Mutations in a minibinder against a Hyphomicrobiales ligand binding domain protein

The binder covered an exposed strand edge, and the loops and hydrophobic side chains beside it, on a soluble ligand binding domain-containing protein from Hyphomicrobiales. All structures and changes in binding were computed, and none was measured in the laboratory.

Target sequence: MSKHASWILAISLAIGAAGCATTPTVTSETVIVAGVGAVEVERIDVEVVTINPATRIVVVRQGQYAWRVMVPEIFGDLNAIRPGDRLQIRRVEGALLGARRAKRGARPEIVYTEEVSAPRFQNLPDRFVERSLTLTAKFESFDPATGIVNYVGPAGPRTHRVVDPDIANDLRRLRRGDMVDLTFAEAIHVVRL

Starting binder, 63 residues: MKTRTYRIRFERDEDGKWHITEVKVKEDDGEMKNVEALLEALKSIDLREALARILALGFPMSI

The two are predicted to dock like this:
């Protein structure tokens, strides 16, 4: 449920396509990353439909699902890809790495950082780009038995499963309604096929 | 370039709805700079869609 369900839900939200019976094909592979342990690398093959170099928004598709992706600047110039090209996207699933109460009066924000060959993921077989995201959200609940945290971000309710006991302990100290800064990280690699 | 950082800020209106009010970008150890074209592009679409786009490269995170 977790990876496929999360991926399927995200794809549906990104493209606005509802009720499609087919879902994109995602494969996964477990890789040992020094300093992190075993991680799951998800892979999907997509076709480029359109490219907007000015905004870096690329429309990709697999089967009947199409969605818009903003290609991070750190991946370089988009003129190397064209409509009809096949891309392979590999992703280390995002993990919640930090949760702390937001400072009183702080403006709600997302801070999103991309780093090539980031220390956190340095043992991956190819050059990955780490994406880390800190977002301000309203804490709703945390269930220590399941590791499920519920929160409301700028775009609405969200759910995430936490396995790191230090993060879980931080979440247990929060109360419903607290404004919190949540930090997530993932790693992404894109290759033209 | 080794790092790039985006900072996106929000405000809640009277109805509790979030609106993007700032987009800044920093490269490496440079300064945070406003990016008006990106701000306008993100403000022109639904907030949920805007966040899905900037948080995902083919695989939207569940965050």
């Amino acid at each position: 449920m977790s990876k496929h369900a999360s991926w399927i839900l995200a794809i549906s939200l990104a493209i606005g396509a509802a009720g499609c019976a087919t879902t994109p094909t995602v494969t996964s592979e477990t890789v040992i990353v020094a300093g992190v342990g075993a991680v799951e690398v998800e892979r999907i093959d997509v076709e480029v439909v359109t490219i907007n170099p000015a905004t870096r928004i690329v429309v990709v598709r697999q089967g009947q699902y199409a969605w818009r992706v903003m290609v991070p600047e750190i991946f370089g110039d988009l003129n190397a890809i064209r409509p009809g090209d096949r891309l392979q996207i590999r992703r280390v699933e995002g993990a919640l790495l930090g949760a702390r109460r937001a400072k009183r009066g702080a403006r709600p924000e997302i801070v999103y950082t991309e780093e090539v060959s980031a220390p956190r993921f340095q043992n991956l077989p190819d050059r990955f780009v780490e994406r880390s995201l800190t977002l301000t959200a309203k804490f709703e609940s945390f269930d220590p038995a399941t590791g499920i945290v519920n929160y409301v971000g700028p775009a609405g309710p969200r759910t995430h499963r936490v396995v790191d006991p230090d993060i879980a302990n931080d979440l247990r100290r929060l109360r419903r309604g607290d404004m919190v800064d949540l930090t997530f990280a993932e790693a992404i690699h894109v290759v033209r096929l | 370039m080794k790092t790039r950082t985006y900072r996106i800020r929000f405000e809640r209106d009277e109805d509790g709805k979030w609106h993007i009010t700032e987009v800044k970008v920093k490269e490496d150890d440079g300064e945070m700079k406003n990016v008006e074209a990106l701000l306008e592009a993100l403000k022109s679409i639904d907030l949920r869609e805007a966040l899905a786009r900037i948080l995902a490269l083919g695989f939207p995170m569940s965050i």

Each design was made from, and compared with, the best one so far, termed the incumbent. All mutations were in the binder.

1. K2->H/L51->A changed an N-terminal lysine whose backbone bonded to target V116, and a second-helix leucine lying against target I110, P154 and A155. In silico, the pair lowered affinity, and the starting binder remained the incumbent. No reliable pose emerged. Alanine may have left a hydrophobic gap, but neither mutation was tested alone.

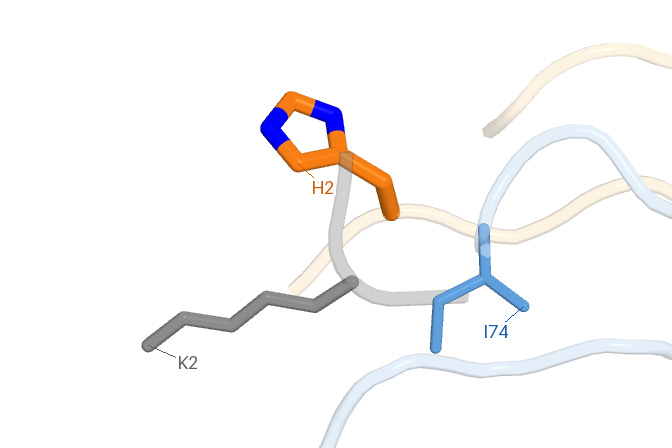
K2->H near target I74, with the old side chain gray, the new one orange and the target blue. The close-ups each come from a single predicted structure, whose polar contacts are dashed; the discussion ignores those that don't recur across predictions.

2. R9->S replaced a first-strand arginine that formed a salt bridge with target E109 but lay near the positive target R107. Owing to this mutation, the modelled complex strengthened, and the design became the incumbent. Serine only grazed the target, the pose shifted, and binder R7 formed a bridge to E109. Relief of charge repulsion probably outweighed the contacts lost at binder L57 and F59.

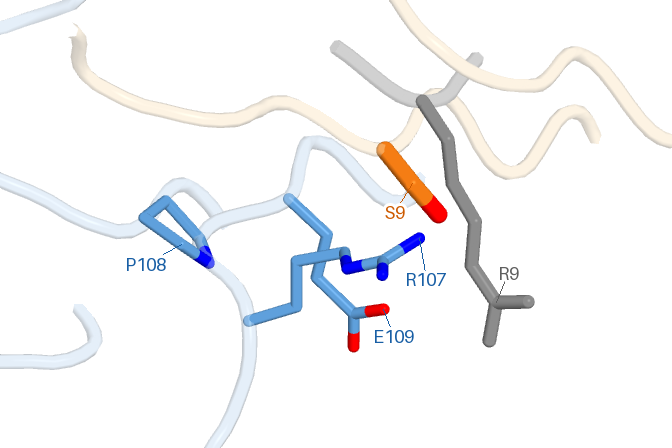
R9->S with target R107, P108 and E109.

3. Y6->I altered a first-strand residue that met target Y112 through both its ring and its backbone. The predicted interaction was essentially unchanged, and the mutation was not kept. The backbone hydrogen bond survived while the ring contact disappeared, and binder R4 gained a salt bridge to target E114. Strand pairing seemed to matter more here than the ring.

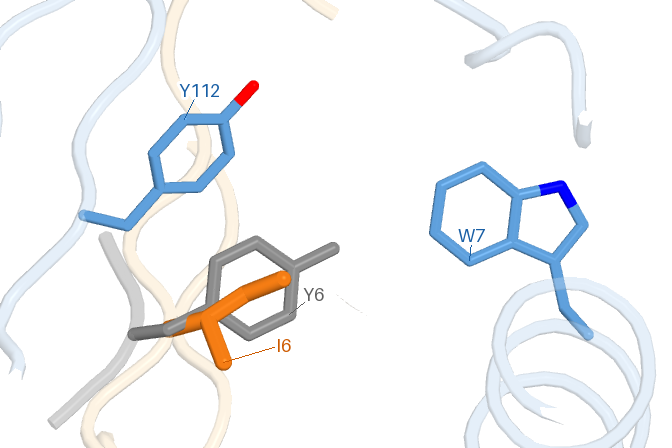
Y6->I with target W7 and Y112.

4. S62->L changed a third-helix serine with no stable target contact. The variant gave parity in predicted affinity, so the incumbent stood. Leucine reached target F184, but this hydrophobic contact brought no evident benefit.

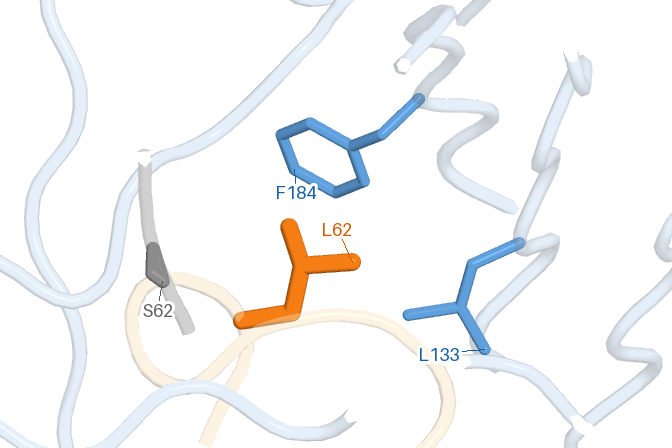
S62->L with target L133 and F184, the old binder overlaid on the new pose.

5. W18->L/T21->S/L38->F/S62->V included a second-strand tryptophan resting on target P108, G153, P154 and M179. Binder T21 brushed target R107, while L38 and S62 had no steady partners. In silico, affinity fell sharply, and the design was discarded. L18 retained only P154, although V62 reached target Y151 and F184. Loss of the broad indole ring was a plausible cause, not separable from the other mutations.

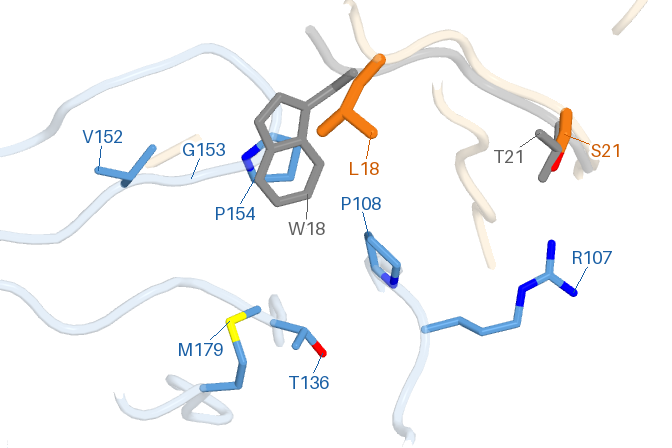
W18->L/T21->S with target residues including R107, P108, G153, P154 and M179.

6. L38->T affected a first-helix leucine that made no persistent contact with the target. The mutation weakened the modelled complex and was dropped. Threonine made no contact either, but the pose moved and binder L55 left target L133. The effect was presumably indirect, perhaps through the binder's own packing.

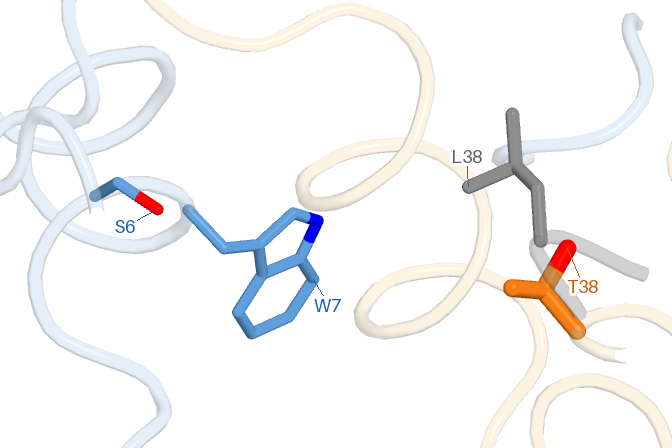
L38->T with target S6 and W7.

7. W18->H/M61->D changed the tryptophan on the target's P108 and P154 loops, and a third-helix methionine then without a steady partner. The predicted interaction was much weaker, and the incumbent was retained. Histidine scarcely reached P154, and binder F10 lost its backbone bond to P108, while D61 bonded to target R158. The result again suggested a need for a large ring at position 18, without isolating it.

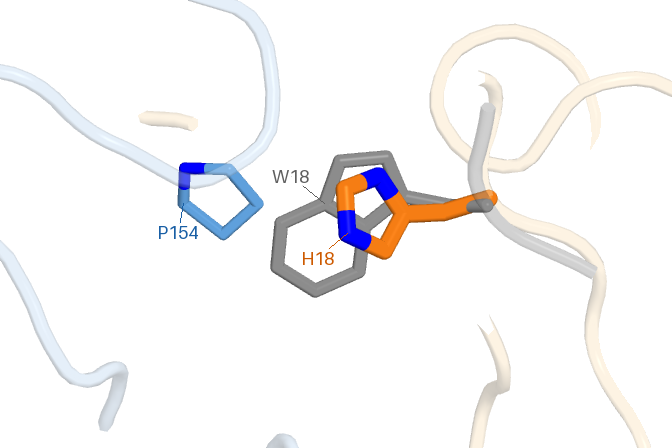
W18->H with target P154, the old binder overlaid on the new pose.

8. I8->Y/M61->Y replaced a first-strand isoleucine whose backbone paired with target I110, and the same unengaged methionine. This variant showed a large loss of predicted affinity and was set aside. Y8 kept the pairing and added side-chain contact, Y61 found no partner, and binder F10 lost target P154. Extra bulk at position 8 may have displaced the neighbouring phenylalanine.

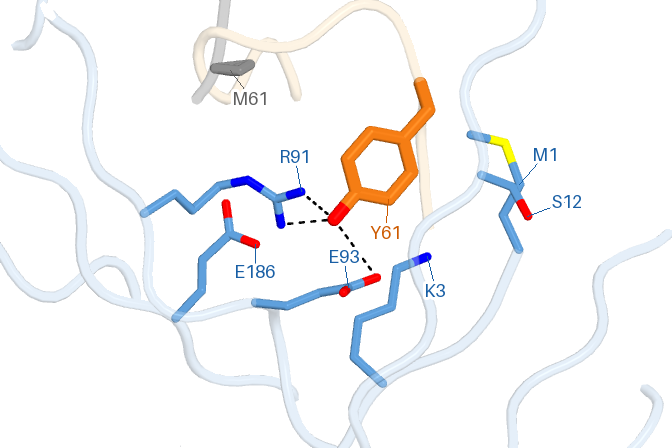
M61->Y with target residues including R91, E93 and E186, the old binder overlaid on the new pose.

9. E11->D shortened a first-strand glutamate that formed a salt bridge with target R107. In silico, affinity was about the same, and glutamate was kept. Aspartate made only glancing contact with R107, so the bridge appeared dispensable, or was offset by contacts gained as the pose shifted.

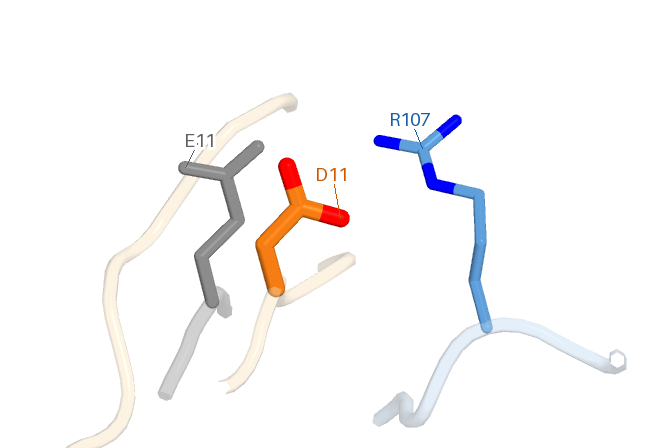
E11->D with target R107.

10. M1->I/R4->I/F10->I/L57->F changed four positions. M1 touched target E73 and I74, R4 bridged to E73, F10 lay against target P108, E109, I110 and P154, and L57 skimmed target R131, E186 and I188. Together these weakened the modelled complex greatly, and none was kept. Backbone pairing persisted at positions 4 and 10, but the salt bridge vanished, I10 lost E109 and I110, and I1 and F57 made little contact. Several losses probably accumulated.

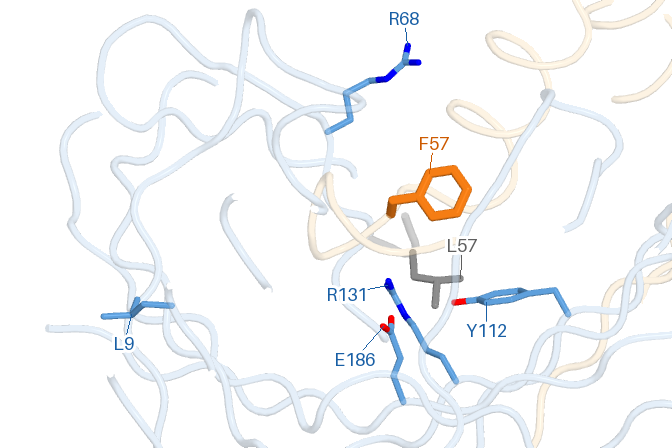
L57->F with target residues including R68, Y112, R131 and E186.

11. I8->F/E27->L/D28->P/S62->P altered the isoleucine paired with target I110 and three residues lacking steady contacts. The predicted interaction deteriorated markedly, leaving the incumbent in place. F8 leaned on I110 and P62 reached target Y151 and F184, but binder M1 and L55 lost contacts. An oversized ring at position 8 or backbone strain from the prolines could have been responsible.

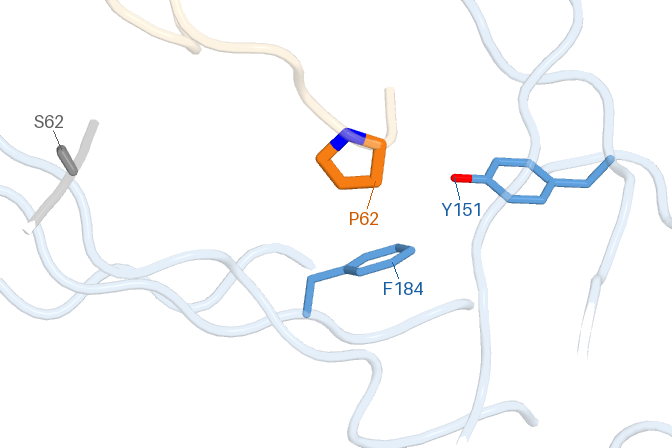
S62->P with target Y151 and F184, the old binder overlaid on the new pose.

12. T3->K/I63->V changed a first-strand threonine touching target E115 and the C-terminal isoleucine, which then had no stable contact. The variant gained predicted affinity and became the incumbent. K3 touched target T113 and E115, while V63 settled against target I110, L133 and L135 and paired its backbone with A155. The smaller branched side chain may have fitted that hydrophobic patch better, though lysine beside an acidic residue could also have helped.

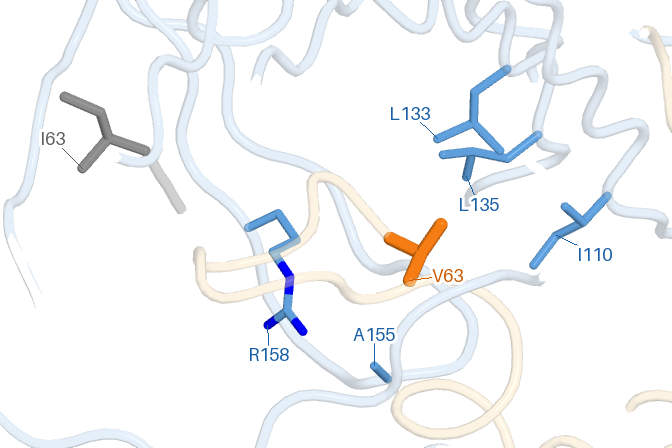
I63->V with target I110, L133, L135, A155 and R158, the old binder overlaid on the new pose.

13. G58->S added a side chain to a third-helix glycine without a steady partner. In silico, affinity hardly changed, and glycine was retained. Serine hydrogen-bonded to target R131 and E186, while binder M1 lost its contacts. The new polar bonds may merely have replaced bonds to water.

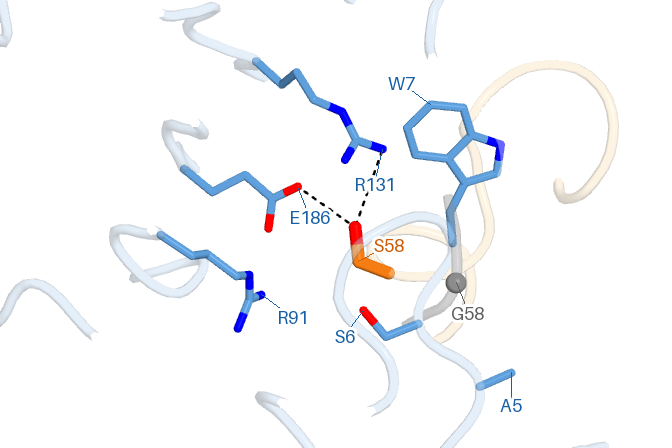
G58->S with target residues including R91, R131 and E186, the old binder overlaid on the new pose.

14. F10->Y added a hydroxyl to the ring lying against target P108, E109, I110 and P154. With this mutation the modelled complex weakened, and the incumbent stood. Tyrosine kept those contacts but lost the backbone hydrogen bond to P108. Accommodating the hydroxyl probably disturbed the end of the strand pairing.

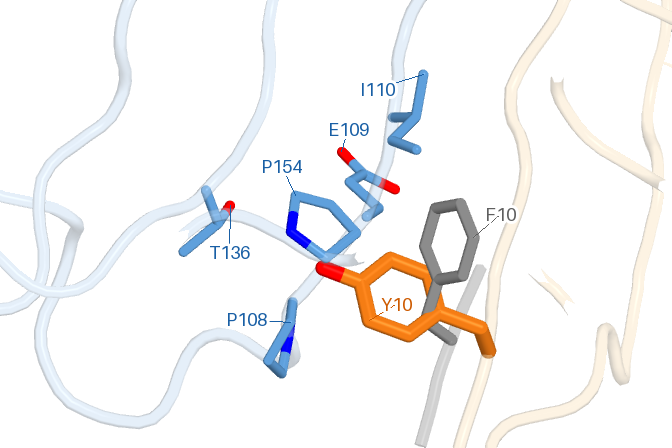
F10->Y with target P108, E109, I110, T136 and P154.

15. M1->A/F59->E/P60->E/M61->I changed the N-terminus, which touched target E73 and I74, and three third-helix residues. F59 contacted target R91, P60 had no steady partner, and M61 grazed target R158. The predicted interaction weakened, and the design was dropped. The new residues made little or no contact, and binder S62 lost the hold it had by then acquired on target Y151 and F184. Adjacent negative charges may have unsettled this segment.

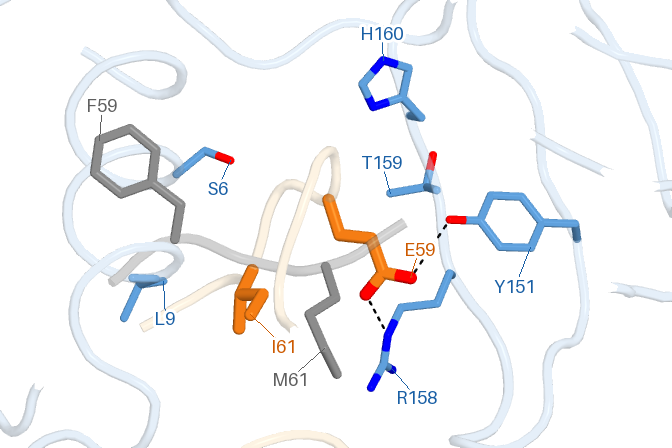
F59->E/M61->I with target residues including Y151, R158 and H160, the old binder overlaid on the new pose.

16. R7->I/E36->D/M61->D/S62->L replaced the arginine that bridged to target E109 and touched V111, and a first-helix glutamate with no steady contact. M61 grazed target R158, and S62 met target Y151 and F184. Predicted affinity rose, and this design became the incumbent. I7 kept both neighbours without the bridge, D61 made a backbone hydrogen bond to R158, and L62 added target L133. Binder F59 also reached target Y112. Better hydrophobic packing was a likely cause, but no mutation could be credited individually, and S62->L alone had been neutral in an earlier background.

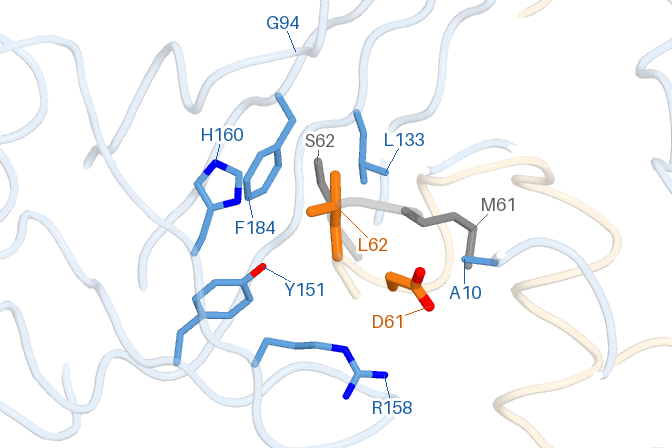
M61->D/S62->L with target residues including L133, Y151, R158, H160 and F184.

17. L47->P/L55->M changed two second-helix leucines. L47 rested on target P154, and L55 met target Y112 and L133 while bonding through its backbone to R131. In silico, affinity dropped steeply, and the design was not kept. Neither replacement held a steady contact, and binder L57, L62 and V63 each lost one. Proline may have distorted the helix, although methionine's share was unknown.

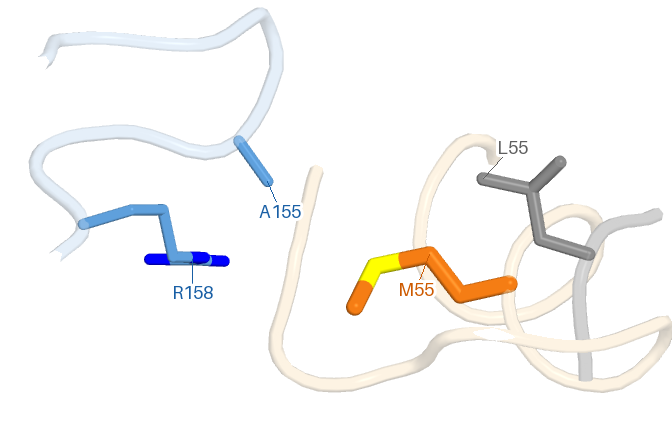
L55->M with target A155 and R158, the old binder overlaid on the new pose.

The best design overall was design 16, carrying T3->K/R7->I/R9->S/E36->D/M61->D/S62->L/I63->V. Its interface was modelled with confidence, and its predicted binding was far better than that of the starting binder.

Final binder: MKKRTYIISFERDEDGKWHITEVKVKEDDGEMKNVDALLEALKSIDLREALARILALGFPDLV

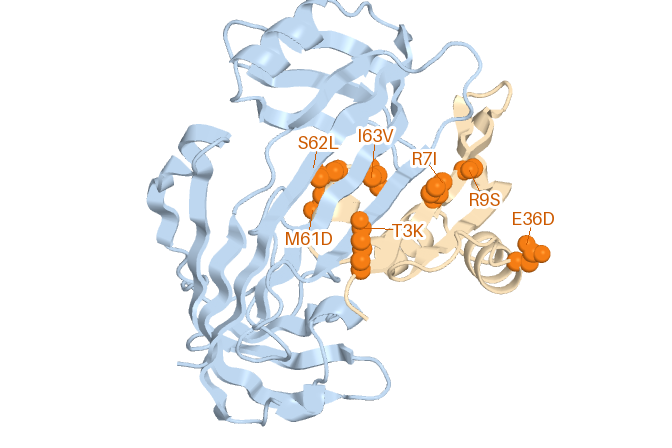
The final complex, with the target pale blue, the binder pale orange and side chains differing from the start as orange spheres.

The predictions favored a binder whose backbone at positions 2, 4, 6, 8 and 10 paired with the target's edge from V116 to P108. Along this strand they favored phenylalanine over tyrosine at 10 and a small neutral residue over arginine at 9, near target R107. Positions 6 and 11 tolerated the substitutions tried.

On evidence from combined mutations, they also favored tryptophan at 18 and leucines at 47, 51 and 55, covering the target's P154 loop, I110 and L133. A hydrophobic F59, L62 and V63 completed the interface around target Y112, L133, L135 and F184. Changes to avoid, by the same predictions, included threonine at 38 and, less certainly, aromatic residues at 8, proline in the second helix and paired glutamates at 59 and 60.